Researcher: The target is the DUF2577 domain-containing protein from Anaerotruncus colihominis.

Target sequence: MYNETDLAAAIRRLAIGAVECGKPSALCYGTVLSAAPLRVQVDEKLVLGSAQLALSSLVSNFSVEMQVRHETDEAEGHRHAYEGKKEFTVLMGLAPGEKVALLRAQGGQQYYILDRVR

Starting minibinder: SNLEKKKKKYLKGFVEALRAIKKVSPELAKLFLERHLSKLRAIGSEDLIKEVIKEYKRVMKEN

Predicted starting complex, target first:
């Protein structure tokens, strides 16, 4: 059983509603063909490349910093604490075969990849 | 620092997508925020959570 996020469900409802009312929809779906270079197929004859795609931060790698604290051994009767920061990279990047929701920007020349849907 | 540049990039990407989403549906914009917060809370990134909420409020107040 597949659990759909609230965002993905809302995207699906908006896309279906526009089609049922005969209105053009800014929301569409695509399949990631490759991650580097980024290529996403949105139609049988339409493949978007990196020049037409912008990634939301939900589908991009990003970094966080965590505070790390520890004490070093005493030297010559002095004690000191060392604090350091350690960077972690969260792997949220797209992989081939993933399904994504896209938003077509006004003007039709740019698409935003909002989130993966499966 | 390099980390601050990466944080600014995250926020820039969030804001740009949020503006586009707002034009389609304010309801979708709120769900987009909630999706981000869910991810950031799971990681424990309190600083970035605060910044994301700040930017959301700013963008949603724009005409």
């Amino acid at each position: 059983m597949y659990n759909e996020t609230d965002l993905a469900a809302a995207i699906r409802r908006l896309a279906i509603g526009a089609v049922e009312c005969g209105k053009p929809s800014a929301l569409c779906y695509g399949t990631v063909l490759s991650a580097a270079p980024l290529r996403v197929q949105v139609d049988e004859k339409l493949v978007l490349g990196s020049a037409q795609l912008a990634l939301s931060s939900l589908v991009s790698n990003f970094s966080v910093e965590m505070q790390v604290r520890h004490e070093t051994d005493e030297a010559e009767g002095h004690r000191h604490a060392y604090e350091g920061k350690k960077e972690f990279t969260v792997l949220m990047g797209l992989a081939p075969g993933e399904k994504v929701a896209l938003l077509r920007a006004q003007g039709g020349q740019q698409y935003y990849i909002l989130d993966r849907v499966r | 620092s390099n980390l601050e540049k990466k944080k600014k990039k995250y926020l820039k990407g969030f804001v740009e997508a949020l503006r586009a989403i707002k034009k389609v549906s304010p309801e979708l914009a709120k769900l987009f925020l909630e999706r981000h917060l869910s991810k950031l809370r799971a990681i424990g990134s309190e600083d970035l959570i605060k910044e994301v909420i700040k930017e959301y409020k700013r963008v949603m107040k724009e005409n």

Modeller: All the structures and binding outcomes here are computational predictions, and none has been measured.

Researcher: In the binder's first helix, Lys6 rests against target Ser63 and forms a salt bridge with Glu87. Does the K6S mutant gain or lose affinity?

Modeller: It gains predicted affinity and becomes the parent sequence, the base for further swaps. Ser6 still touches target Ser63 and now hydrogen-bonds to its backbone. That short, well-defined link may be worth more than the flexible salt bridge, even though binder Leu3 also loses contact with target Glu87.

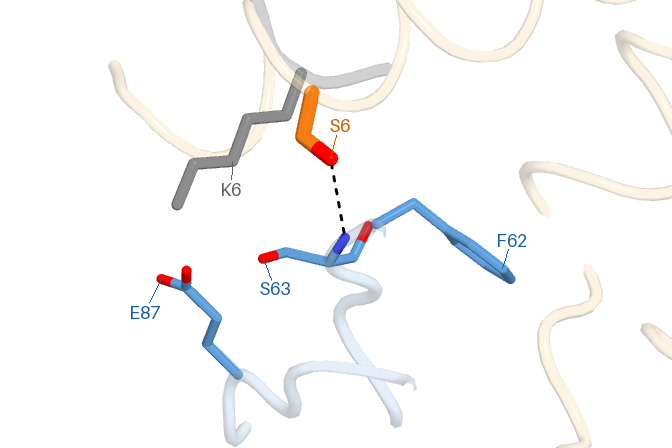
K6S beside target Phe62, Ser63 and Glu87, with the old side chain gray, the new one orange and target residues blue. Here and below, any dashes link polar atoms that lie close in one sampled model; only those that persist from model to model count as bonds in the text.

Researcher: Binder Phe14 has a backbone hydrogen bond with target Ser57, and binder Leu28 lies against the target helix at Leu7, Ala10, Ile11 and Leu14. Does F14T/L28F bring stronger binding?

Modeller: No, predicted binding weakens greatly, and the mutant has no reliable placement on the target. Phenylalanine might crowd the target helix, or threonine might destabilize the binder's first helix, but the effects cannot be separated.

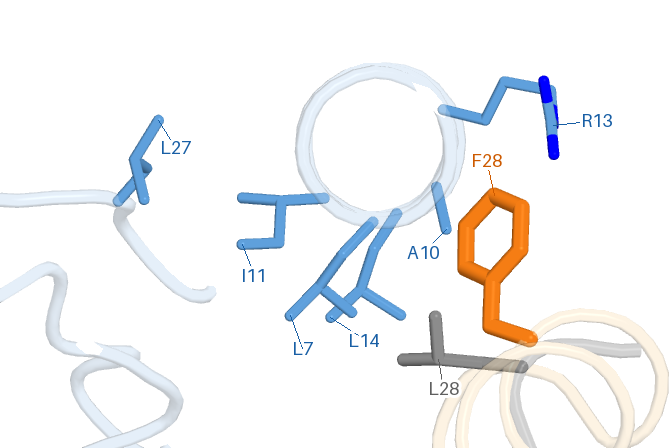
L28F among target Leu7, Ala10, Ile11 and Leu14.

Researcher: Binder Leu3 touches target Ser63, Val64 and Glu65. Binder Tyr10 touches target Phe62 and Ser57, with a backbone hydrogen bond to the latter, while binder Glu27 has no steady partner. Briefly, what does L3Q/Y10I/E27D do to binding?

Modeller: It severely impairs predicted binding. No trustworthy bound structure emerges, so contacts cannot explain the loss, though giving up a nonpolar leucine and an aromatic ring together could be costly.

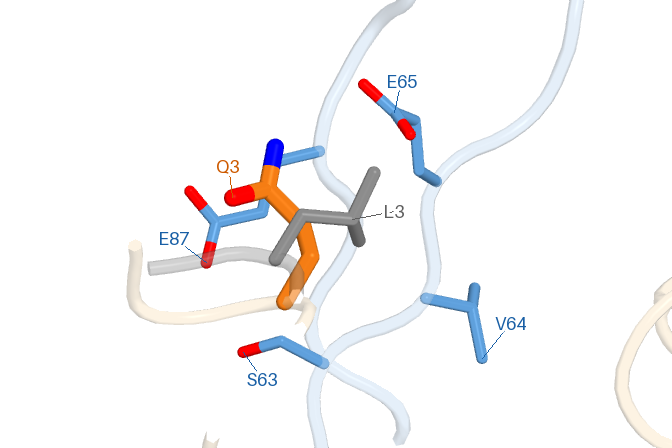
L3Q beside target Ser63, Val64, Glu65 and Glu87.

Researcher: Binder Tyr10 and Leu48, from the first and third helices, both meet target Phe62. Where does Y10M/L48F stand relative to the parent sequence?

Modeller: Far behind in predicted binding, with no dependable arrangement of the complex. Removing one ring and adding another elsewhere may spoil the fit around target Phe62.

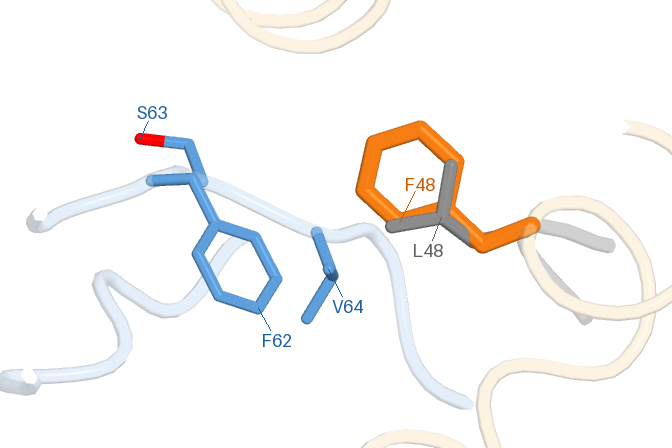
L48F near target Phe62, Ser63 and Val64.

Researcher: Leu40, in the binder's second helix, joins Tyr10 against target Phe62. Would Y10F/L40Y strengthen the grip?

Modeller: No, the modelled grip is much weaker, and the binder's position is uncertain. One swap removes only a hydroxyl, while the other introduces a bulky ring with a polar tip. Crowding at position 40 is plausible, though this pair does not isolate it.

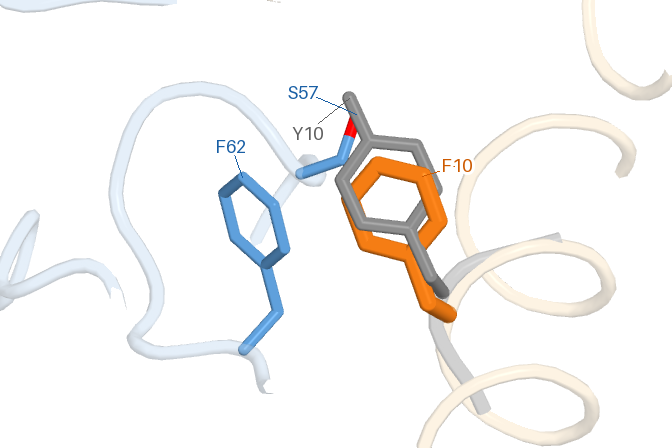
Y10F beside target Ser57 and Phe62.

Researcher: Suppose L3V goes in alone, where binder Leu3 lies along the target strand at Ser63, Val64 and Glu65. Is that an upgrade?

Modeller: More of a wash in the predictions, so Leu3 stays. Val3 keeps target Val64 and Glu65 and trades Ser63 for Glu87. A smaller nonpolar side chain seems to cover this strand about as well.

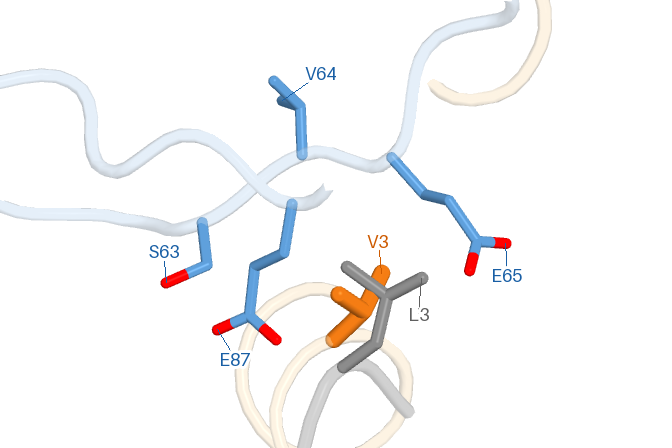
L3V alongside target Ser63, Val64, Glu65 and Glu87.

Researcher: Lys39, in the binder's second helix, touches target Met92 and sits near target Arg116. Does K39V gain or lose affinity?

Modeller: It gains computed affinity, and the swap joins the parent sequence. Val39 keeps the contact with target Met92. The likely benefit is that valine suits this nonpolar neighbour while removing a positive charge that the arginine would repel.

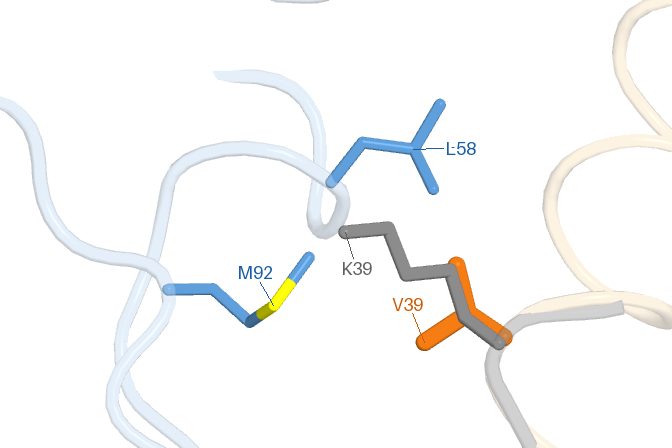
K39V near target Leu58 and Met92.

Researcher: Binder Ala17 grazes target Ser56 and Tyr112, and binder Leu28 covers the target helix from Leu7 to Leu14. Binder Arg35 touches target Thr5, Leu7 and Leu58 and forms a salt bridge with Asp115. Does A17L/L28K/R35Q bind more strongly?

Modeller: No, predicted binding falls sharply, leaving no credible bound arrangement. Lysine would put a charge on a hydrophobic patch, glutamine cannot form the salt bridge, and leucine needs more room than alanine. Any of these could contribute.

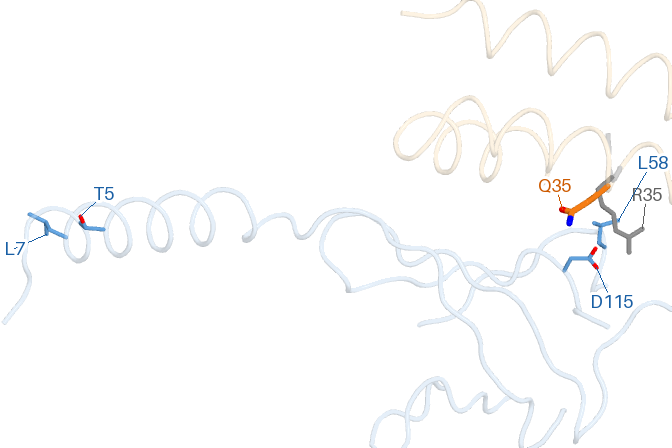
R35Q among target Thr5, Leu7, Leu58 and Asp115.

Researcher: Binder Phe14 now only brushes target Ser57, binder Ala20 meets target Tyr112, and binder Leu28 has the same helical patch. What is the effect of F14I/A20I/L28F?

Modeller: It greatly impairs modelled binding, and the new contacts cannot be assigned. Both mutants carrying L28F fare poorly, which hints at crowding. However, both also remove Phe14, whose ring might support the binder's own fold.

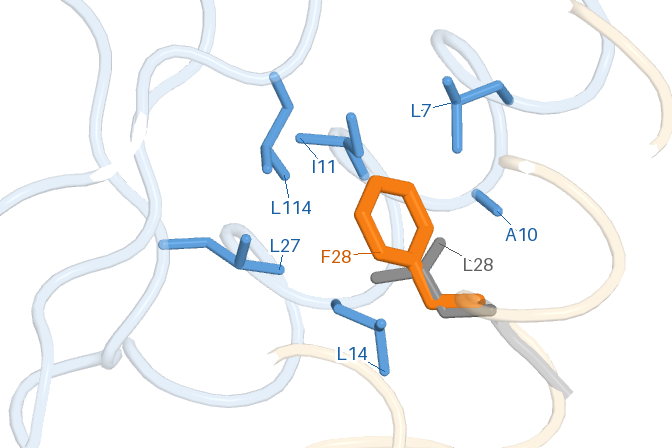
L28F, with the mutant overlaid on the parent sequence's pose, near target Leu7, Ala10, Ile11 and Leu14.

Researcher: Take R35Q alone, at the binder arginine that pairs with target Asp115. Where does that mutant stand?

Modeller: Behind the parent sequence in predicted binding. Gln35 still touches target Thr5, Leu7 and Leu58, but the salt bridge is gone, which suggests that the charge itself matters. The loss is smaller than with A17L/L28K/R35Q, so at least one of those other swaps probably adds harm.

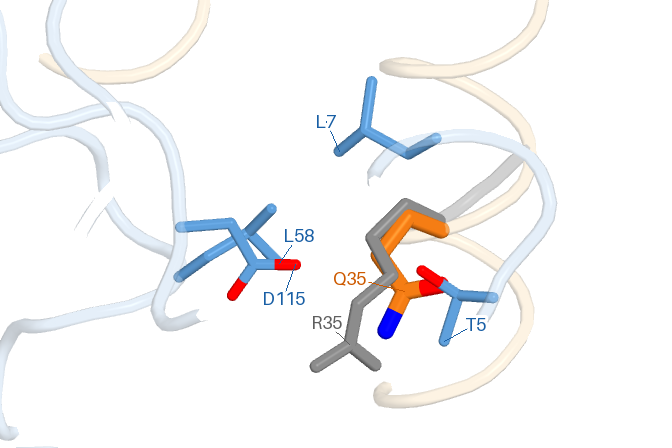
R35Q with target Asp115, Thr5, Leu7 and Leu58.

Researcher: Binder Leu3 currently touches target Ser63, Val64, Glu65 and Glu87. Binder Leu28 and Leu40 meet the target's helical patch and Phe62, respectively. Would L3Y/L28I/L40I tighten the grip?

Modeller: No, it is predicted to loosen it. Tyr3 keeps those neighbours and adds a backbone hydrogen bond with target Glu87, and binder Glu27 gains a salt bridge with target Arg13. But Ile28 misses target Leu7, and Ile40 has no steady target contact. Isoleucine branches closer to the backbone than leucine does, and the lost packing may outweigh the new polar links.

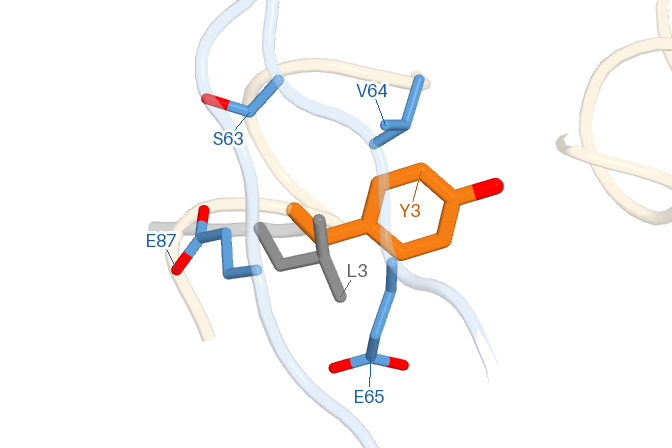
L3Y beside target Ser63, Val64, Glu65 and Glu87.

Researcher: Binder Tyr10 sits against target Ser57 and Phe62, and Ile21, further along the same helix, against target Leu114. Suppose Y10F/I21V goes in. Is that an upgrade?

Modeller: Yes, a predicted upgrade, and both swaps enter the parent sequence. Both residues keep their contacts, including the backbone hydrogen bond with target Ser57. Binder Phe32 now reaches target Leu114, while binder Leu28 and His36 lose target Ala10 and Ser57, respectively. Trimming the side chains may let the helices settle differently, though neither swap can be credited alone. The result also points to L40Y as the likelier problem in Y10F/L40Y.

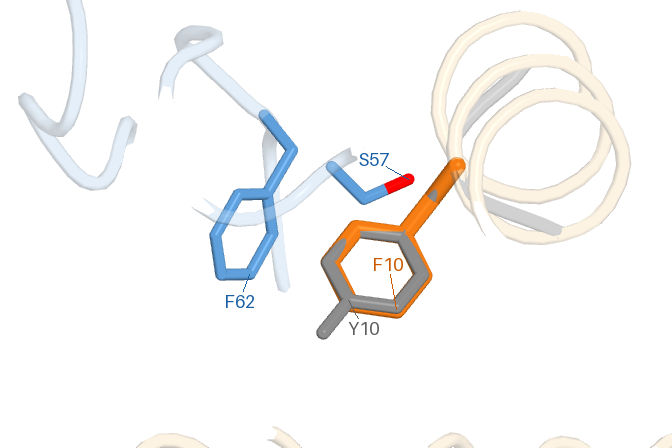
Y10F with target Ser57 and Phe62.

Researcher: Binder Phe10 meets target Ser57 and Phe62, binder Gly13 skims target Leu55, Ser56 and Ser57, and binder His36 touches target Leu58. Does F10M/G13N/H36I bring stronger binding?

Modeller: No, computed binding is far weaker, and the complex is too uncertain to show why. As with the earlier mutants lacking a ring at position 10, poorer packing against target Phe62 is possible, but accompanying swaps cloud each case.

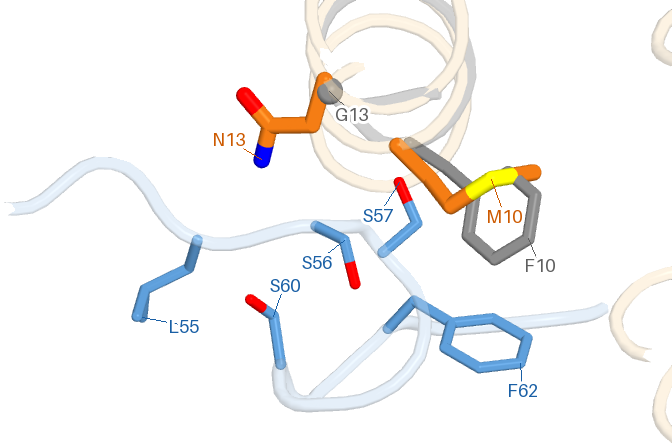
F10M/G13N, with the mutant superimposed on the parent sequence's pose, near target Leu55, Ser56, Ser57 and Phe62.

Researcher: Ile43, at the end of the binder's second helix, touches target Phe62 and Val90. Briefly, I43V and binding?

Modeller: Essentially no predicted effect, so Ile43 stays. Val43 keeps target Val90 but loses Phe62, which binder Val39 now touches, perhaps making up the difference.

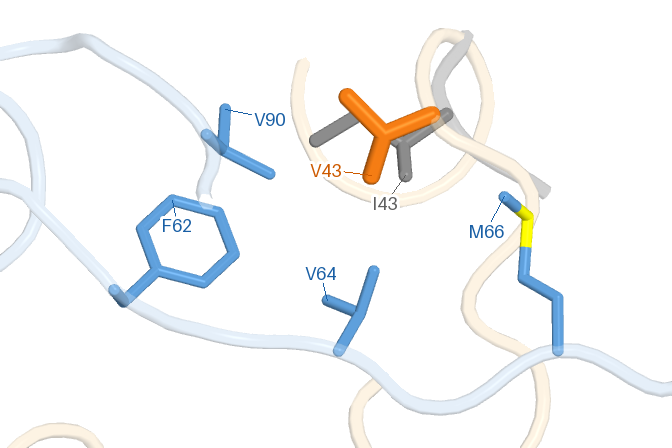
I43V among target Phe62, Val64, Met66 and Val90.

Researcher: Binder Leu3 covers target Ser63 through Glu65 and Glu87, binder Lys9 only just reaches target Ser57, and binder His36 rests on target Leu58. Where does L3S/K9V/H36L stand?

Modeller: Far behind the parent sequence in modelled binding, with no convincing placement. Serine offers little surface to the target strand, and leucine removes hydrogen-bonding capacity at position 36, but the cause remains unresolved.

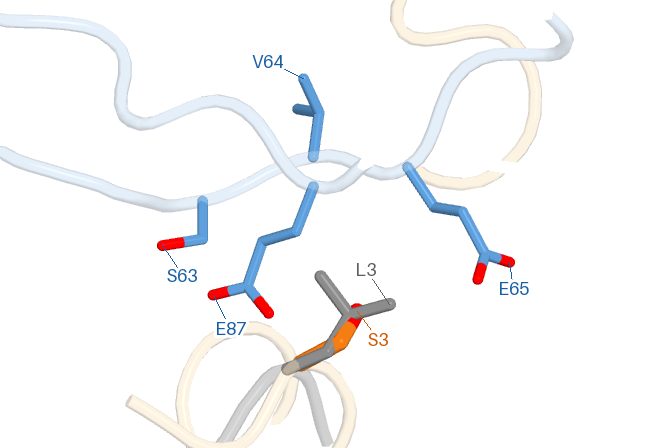
L3S, with the mutant overlaid on the parent sequence's pose, beside target Ser63, Val64, Glu65 and Glu87.

Researcher: Binder His36 and Leu40 contact target Leu58 and Phe62, respectively. Would H36I/L40A strengthen the grip?

Modeller: No, the predicted grip weakens greatly. Ile36 still touches target Leu58, but Ala40 makes no lasting target contact. Binder Phe32, Val39 and Ser45 also lose target Leu114, Met92 and Val64, respectively. Alanine may leave a gap that loosens the wider interface, although Ile36 could share the blame.

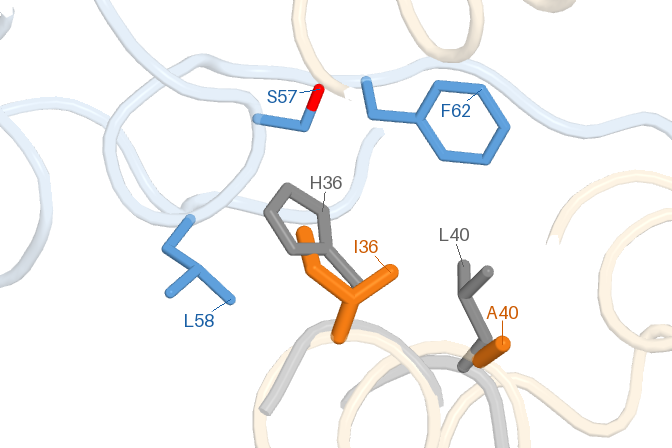
H36I/L40A near target Ser57, Leu58 and Phe62.

Researcher: Binder Gly13 lightly contacts target Leu55 through Ser57, binder Ala17 rests on target Ser56, and binder His36 on target Leu58. Does G13N/A17P/H36N gain or lose affinity?

Modeller: It gains predicted affinity, and all three swaps are kept. Asn13 lies against target Ser56 and Ser57, making a backbone-to-backbone hydrogen bond with Ser57. Pro17 touches target Ser56 and Tyr112, while Asn36 keeps target Leu58 and hydrogen-bonds to Ser57. In exchange, binder Phe10 and Phe14 lose backbone hydrogen bonds with target Ser57, and binder Phe32 loses target Leu114.

Proline often bends a helix, which here might help the asparagines fit the target's polar loop, though no swap is isolated. Asn13 is evidently tolerated in this setting, shifting suspicion in F10M/G13N/H36I toward the other two swaps.

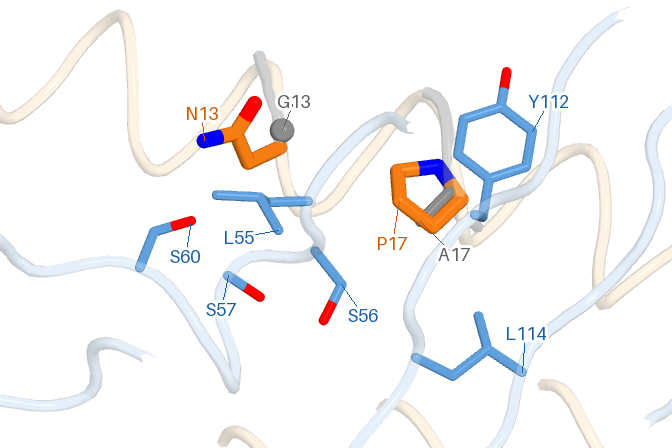
G13N/A17P beside target Leu55, Ser56, Ser57 and Tyr112.

Researcher: Which design is best overall?

Modeller: The one carrying K6S/Y10F/G13N/A17P/I21V/H36N/K39V. It is predicted to bind far better than the starting design, with a confidently modelled interface.

Final sequence: SNLEKSKKKFLKNFVEPLRAVKKVSPELAKLFLERNLSVLRAIGSEDLIKEVIKEYKRVMKEN

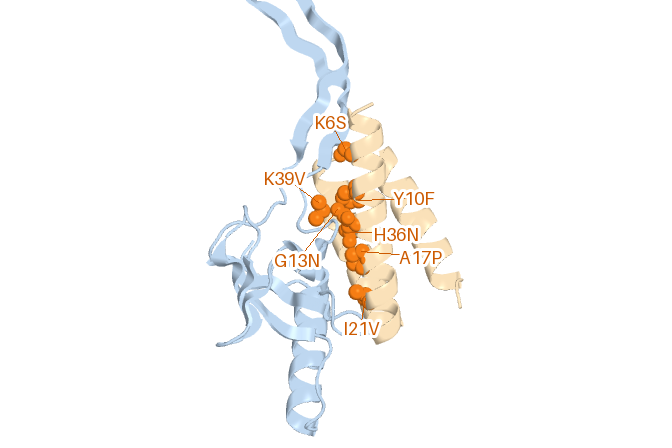
The whole final complex, with the target pale blue, the binder pale orange and side chains that differ from the start as orange spheres.

Researcher: What does this target want from a binder?

Modeller: The predictions favor closely fitted nonpolar side chains on two patches. Binder Phe10, Leu40, Ile43 and Leu48 surround target Phe62, while binder Leu28, Leu31 and Phe32 gather around target Leu7. Small nonpolar residues at binder positions 17, 20 and 21 cover target Tyr112 and Leu114. Valine serves about as well as the original residues at positions 3 and 43.

The favored polar contacts are short: binder Ser6 to the backbone of target Ser63, and binder Asn13 and Asn36, introduced together with Pro17, to target Ser57. Charge preferences are local, with arginine favored at binder position 35, opposite target Asp115, and neutral valine at 39, where lysine sits close to target Arg116.

The predictions argue against removing the Arg35 salt bridge. They also disfavor every mutant that replaces binder Phe14, Leu28 or Leu40, removes the ring at position 10, or puts leucine or isoleucine at 36, although those warnings all rest on combined swaps.